The target is a thioesterase from Sphingobium chlorophenolicum.

Target sequence: MSGVPDSSASLDQFIDERLICRAPVTVRRRVRWGECDPAQVVYTPRFADYLAAAYSWFTRILLSDKMIAKDGTHLATPMKALSLEFHNTLRPDDLFDMTVYVEAVRNRTFDLVIIARSPSEESRFVGRLSPILVDSSFRSVPLPHSIEEALLAYRESCGPAILP

Starting binder: SKELLEKRAKYLQQEIVFIIQGIKFIEKYKEKLKKLGKGSKEEKIILEMYIEKLEKSIINNIEDIKKYLQEKKNYLNQ

Backbone model:
Amino acid sequence: MSGVPDSSASLDQFIDERLICRAPVTVRRRVRWGECDPAQVVYTPRFADYLAAAYSWFTRILLSDKMIAKDGTHLATPMKALSLEFHNTLRPDDLFDMTVYVEAVRNRTFDLVIIARSPSEESRFVGRLSPILVDSSFRSVPLPHSIEEALLAYRESCGPAILP
Amino acid sequence: SKELLEKRAKYLQQEIVFIIQGIKFIEKYKEKLKKLGKGSKEEKIILEMYIEKLEKSIINNIEDIKKYLQEKKNYLNQ
């Protein structure tokens, strides 16, 4: 039995997630065996990790250079709310694409919809995240103009979520 | 079940290869970062993210191997 894999393999074969589109931010994930329960479906709390992964790409691409308060300290976006709606099961080695949409921009928070589909466009789940902007003392602060503008521009150019 | 453990054993071999290849990709991307010029902000962000995600993937592969070993130990002790 050969123990030497094809050395020409692409990154996709060795990493669980990849950015496949920058606008709208779209992240492809491969389900790992360790994310599944004994019935060989993804363990429910693991879906929060999937949303966090897509959010990490979204914030790094769109917001990271804007997460500085006027006093030079760092801002953060803990989650005020998170919800999931499940449509179809995910099993080991399944691929799914998570696309991030801006639904609303409020004074101190914003609302994201994350739609997960297989590569053949079958719906897997819909997640909603409501981050809240906080300062270094963990107190909520109004969105800086730069963040608000970035979120609104993203919503305008990438369109609203089309829910399955 | 015994069949699930046998499937997991094949994953163990693959996961070790994935760790080794992940380390090689991390080095490749770090070298590419050194060669990026000014004004390559988005490319820098994406390469830094991939390095972070590869590091996390390596840790996750190690945890999967540990989980397999524990499951095999439990099965053999029944």

Every structure and binding outcome here was predicted by computation, and none was measured.

The first mutant combined E42L and Y50F in the binder's second helix. E42 had formed a salt bridge with target R22, while Y50 lay against target L11, I15, R18 and W57 and hydrogen-bonded to the backbone of L19. The pair was expected to improve binding, and it became the template. The pose shifted: L42 met target I61, F50 rested on target I15, and binder E43 took over the bridge to R22. Less polar side chains may suit this greasy patch, though neither mutation was tested alone.

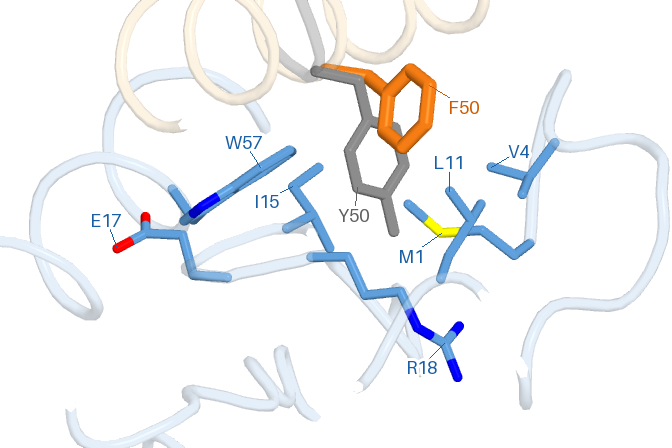
Y50F near target L11, I15, R18 and W57, with the old side chain in gray, the new one in orange and target residues in blue. Dashes in these pictures mark polar contacts in a single prediction; some don't hold up in repeat predictions, and the text doesn't count them.

Next came F18K and M49T. F18, in the first helix, had touched target F14, and M49, in the second, had covered target S56, W57 and R60. Given these mutations, the binder was predicted to bind about the same, so the template stayed. K18 kept F14 and paired with target D16, but sat near the positive R30. T49 kept W57 and hydrogen-bonded to R60. New polar bonds may have offset the loss of hydrophobic surface.

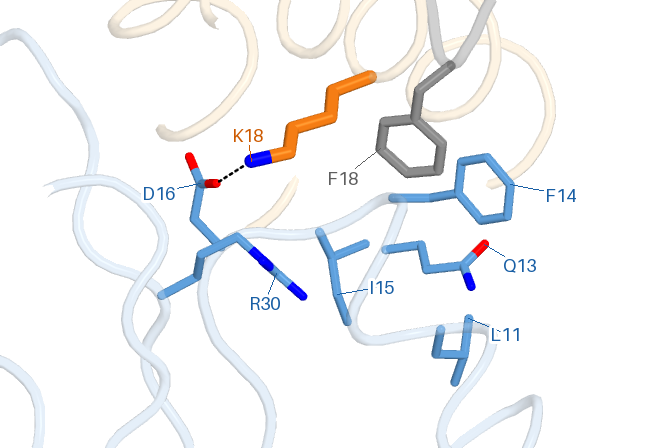
F18K beside target F14, D16 and R30.

E43D shortened the acid paired with target R22, and was made together with L69M, at a position without lasting target contact. Modelled in the complex, this mutant seemed about equal to the template and was not kept. D43 still reached R22 and M69 stayed out of the interface, suggesting that either acid could serve at 43.

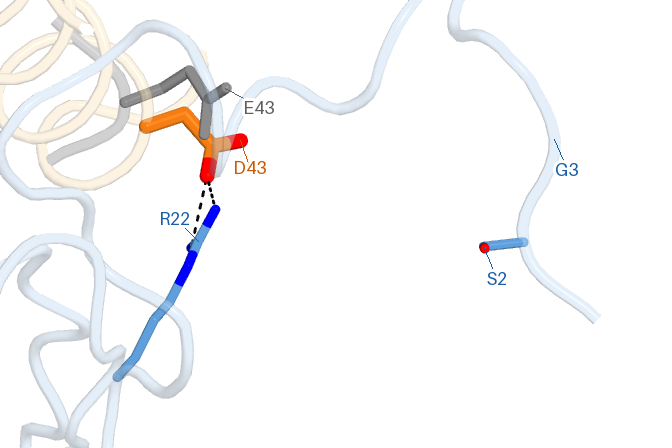
E43D beside target R22.

Q14I and I46D followed. Binder Q14 had only grazed target F14, whereas I46 was nestled against target L19, R22 and I61. Predicted binding was far weaker than the template's. The mutant could not be placed reliably on the target, so there were no new contacts to read. Burying a charge against leucine and isoleucine is a plausible cause, although Q14I may have contributed.

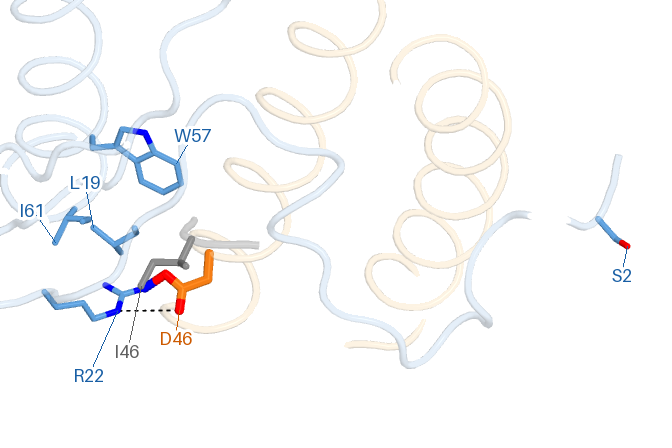
I46D with target L19, R22, W57 and I61.

The same lightly touching Q14 was then changed to glutamate, with E43D again at the bridge to target R22. With Q14E and E43D present, the binder's hold was predicted to loosen. E14 lay against target F14, and D43 kept the bridge. Since E43D had appeared in a neutral mutant, suspicion fell on Q14E, though the contacts did not show why it would hurt.

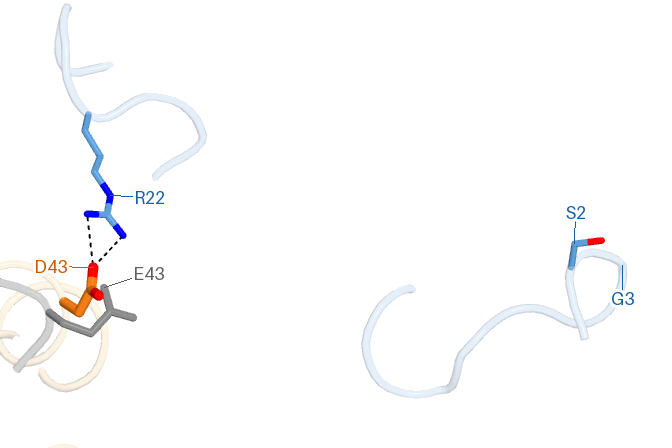
E43D with target S2, G3 and R22.

R8T and Y11N changed two first-helix residues that rested on target W33. Y11 also hydrogen-bonded to target R30 and D93. These mutations were expected to weaken binding greatly. Neither short replacement kept a stable contact, and binder E15 lost its salt bridge to target R32. The tryptophan probably needed long or aromatic neighbours to cover its broad face.

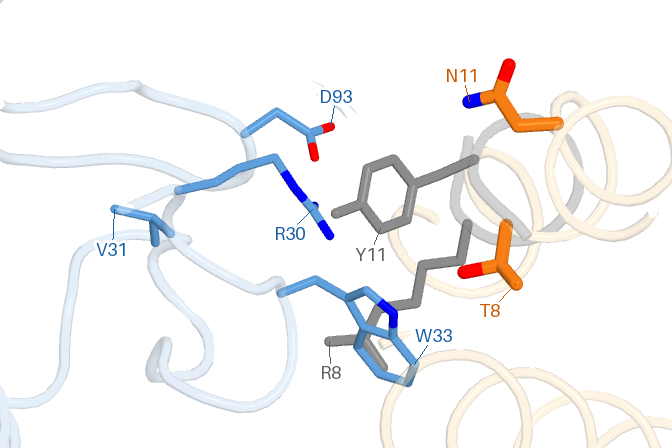
R8T and Y11N near target R30, W33 and D93.

E43T and K53N each removed a charge. E43 had paired with target R22, and K53 had paired with target E17 while lying along W57. With this pair, the binder was predicted to bind worse. T43 hardly reached R22, and N53 touched target I15 and E17 but no longer W57. Losing both salt bridges was the likely cost, though its division between them was unclear.

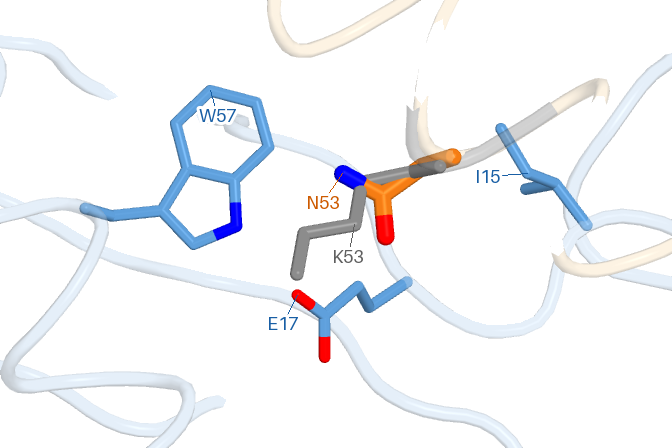
K53N with target I15, E17 and W57.

Y29N and K41S were at the edge of the interface, where Y29 touched target P5 and K41 brushed target D65. In the model, this mutant appeared to be a weaker binder. Both new residues were out of steady contact, and the bridge from binder E15 to target R32 disappeared. Even peripheral residues may have helped to seat the helices.

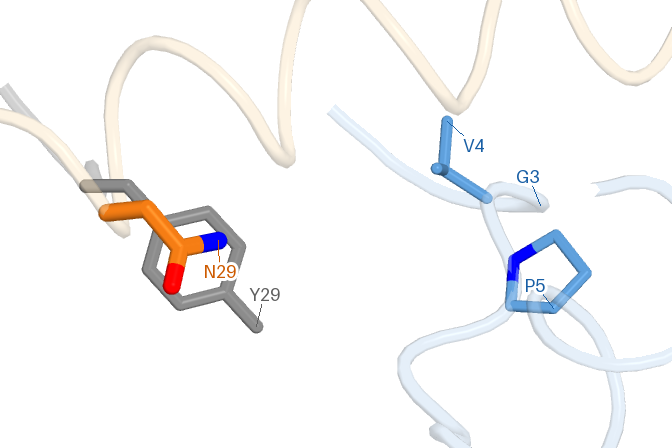
Y29N near target G3, V4 and P5.

K53W and N60E were tried together. K53 had held target E17 and W57, while N60 hydrogen-bonded to target D16, leaned on R32 and shared a backbone hydrogen bond with it. The computed interaction was much weaker than the template's, and no dependable pose emerged. Tryptophan could not pair with E17 and may have been too bulky, while glutamate may have been repelled by D16.

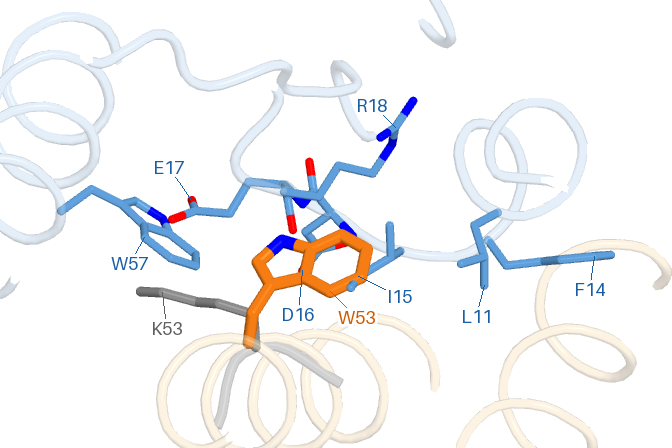
K53W, laid onto the template's pose, among target I15, E17, R18 and W57.

Y11H and S57H introduced a histidine into each helix. Y11 had engaged target R30, W33 and D93, and S57 had fitted against target I15 and D16, hydrogen-bonding to the latter's backbone. The predicted grip loosened. H11 touched and hydrogen-bonded to W33 but lost R30 and D93, while H57 kept only a contact with D16. Histidine may have been too short at 11, too large at 57, or both.

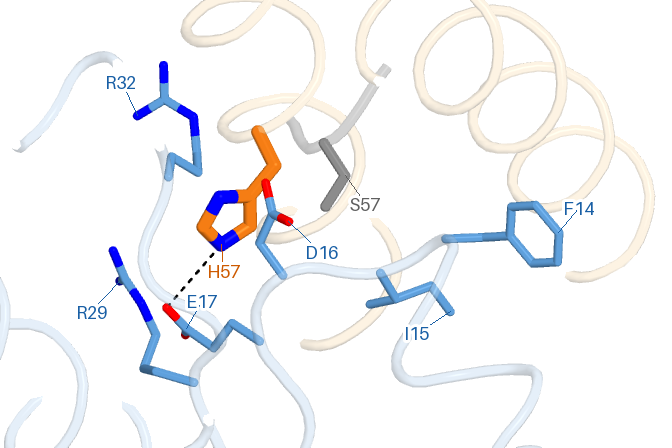
S57H near target I15, D16, E17 and R32.

Y11Q was paired with N60E, again changing the tyrosine at target R30, W33 and D93 and the asparagine between target D16 and R32. This was expected to weaken binding. Q11 retained only W33. E60 gained a salt bridge to R32 but sat close to the negative D16, and binder S57 lost its hydrogen bond to that residue's backbone. The new bridge apparently could not pay for these losses.

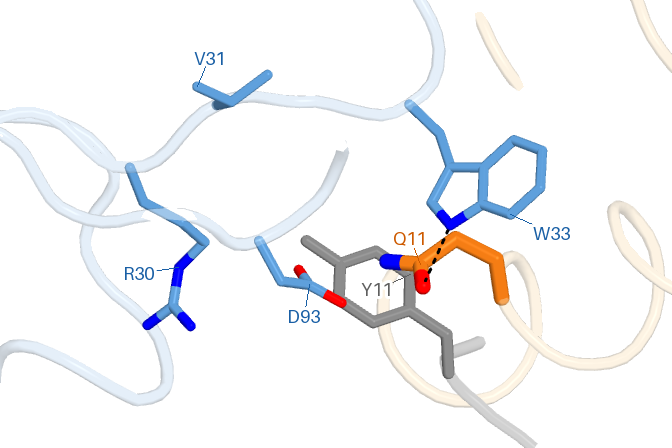
Y11Q with target R30, W33 and D93.

K53R and N60D revisited the lysine on target E17 and W57 and the asparagine at target D16 and R32. Given both, the binder was predicted to bind better, and this mutant became the template. The pose shifted. R53 kept E17 and W57 and also reached target A53, despite approaching the positive R29. D60 held on to R32 but let go of D16. In the first helix, V17 and Q21 met target F14, and E15 hydrogen-bonded to target W33. The gain may have come from this wider reseating as much as from either side chain.

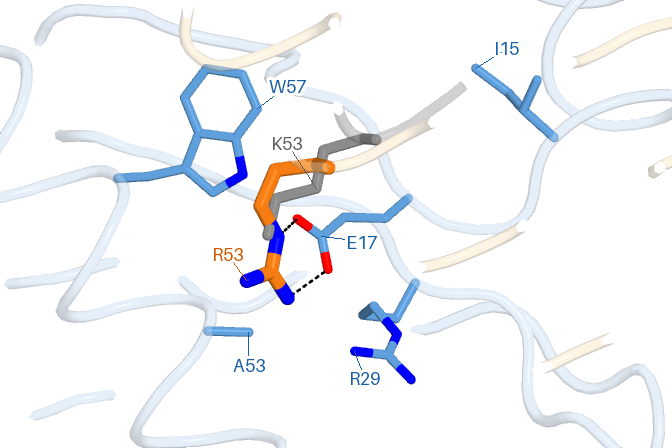
K53R among target E17, R29, A53 and W57.

On the new template, R53K and D60Q changed the arginine against target E17, A53 and W57 and the aspartate against target R32. The modelled mutant seemed a weaker binder. K53 kept E17 and W57 but lost A53, and Q60 made the same contacts as the aspartate. Binder N61 exchanged its hydrogen bond to target D16 for one to R32. Removing a negative charge beside R32 may have mattered, but the contacts did not settle it.

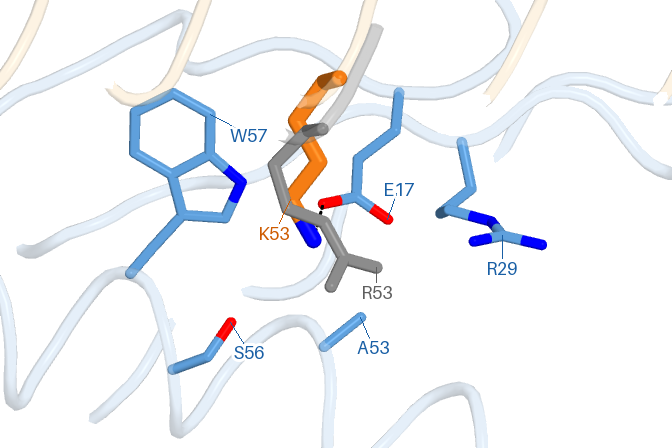
R53K with target E17, R29, A53 and W57.

Y11L and I46Y came next. Y11 now rested on target W33 and P92, and I46 still sat against target L19, R22 and I61. Binding was computed to be far weaker than in the template. L11 kept only W33. Y46 touched L19 and target W57 but left R22 and I61, and binder E43 lost its bridge to R22. The larger ring may not have fitted the isoleucine's niche, while leucine offered less reach at 11.

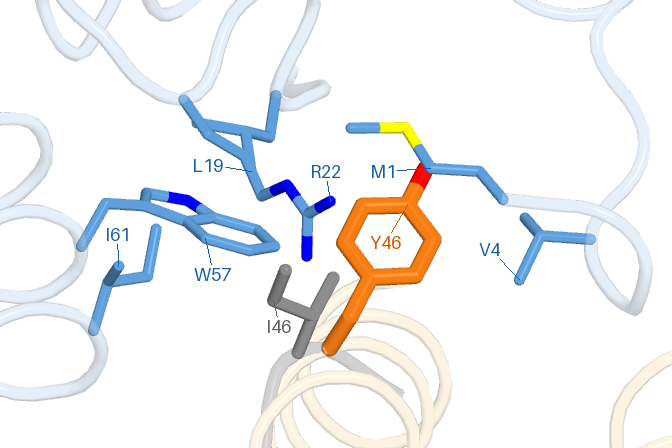
I46Y near target L19, R22, W57 and I61.

F18R was combined with R53K. In this template F18 spread over target Q13 through D16 and R30, while R53 contacted target E17, A53 and W57. The predicted hold stayed about the same, and the template was retained. R18 touched F14 and R30 and bridged to target D93, which perhaps balanced its repulsion from R30. K53 kept E17 and W57 and hydrogen-bonded to target S56. Lysine therefore seemed tolerable at 53, which pointed toward D60Q in the earlier loss.

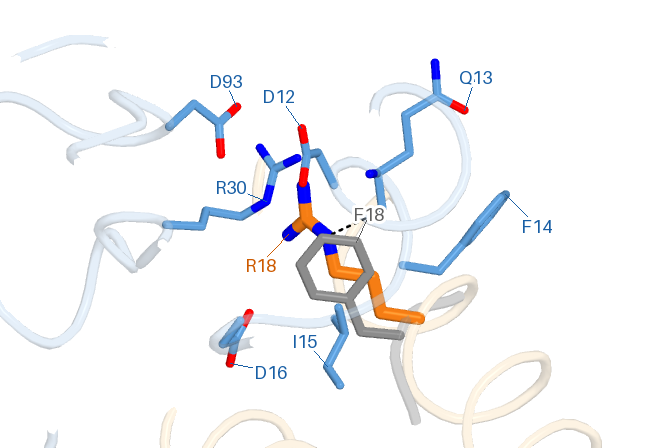
F18R among target F14, D16, R30 and D93.

R8F was also paired with R53K, replacing the arginines that lay on target W33 and on target E17, A53 and W57. The pair was expected to weaken binding sharply. K53 kept its usual bridge, but F8 found no stable partner, and binder Y11 and E15 both lost W33. With R53K tolerated in the previous mutant, R8F was the likelier cause. An aromatic ring apparently could not replace arginine's long, flexible side chain there.

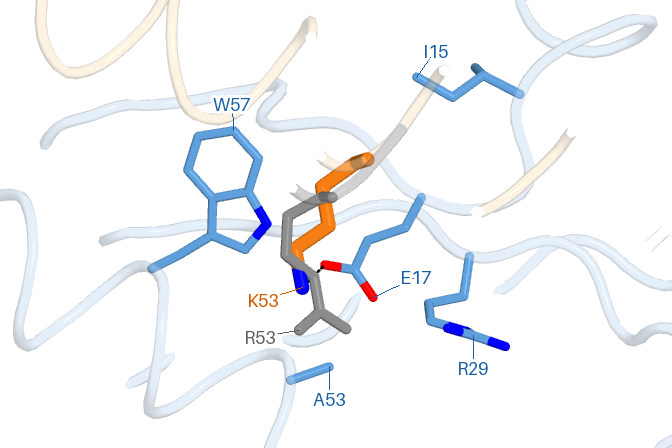
R53K beside target I15, E17, A53 and W57.

The best design carried E42L, Y50F, K53R and N60D. It was predicted to bind far better than the starting binder, with a confidently modelled interface.

Final binder: SKELLEKRAKYLQQEIVFIIQGIKFIEKYKEKLKKLGKGSKLEKIILEMFIERLEKSIIDNIEDIKKYLQEKKNYLNQ

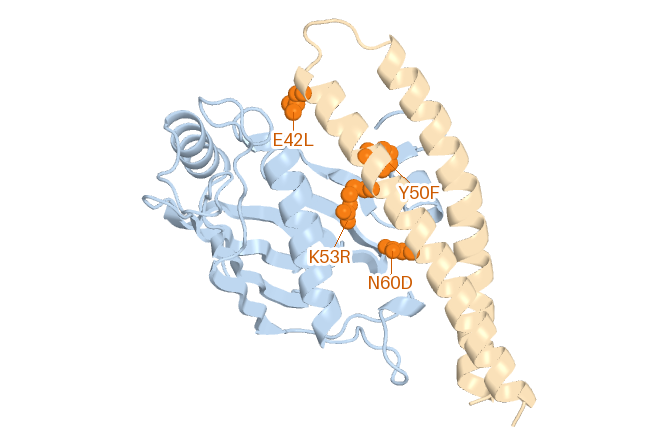
The final complex, with the target in pale blue, the binder in pale orange and the side chains that differ from the start as orange spheres.

Overall, the predictions favored a hydrophobic centre, with binder I46 against target L19 and I61, and M49 and F50 around target W57 and I15. At the other end, they favored keeping binder R8 and Y11 on target W33, since every mutant that changed either fared worse. Around these patches they favored an acid at binder 43 for target R22, arginine or lysine at 53 for target E17 and W57, a small serine at 57 beside target D16, and aspartate at 60 against target R32. Position 18 tolerated long basic residues as well as phenylalanine, and 49 tolerated threonine in the one pairing tried.

The changes to avoid were a charge or large ring at 46, removal of the positive charge at 53, glutamate or glutamine at 60, replacement of Q14, and trimming Y29 and K41 together. Because all mutations came in pairs, these preferences for individual positions remain inferences.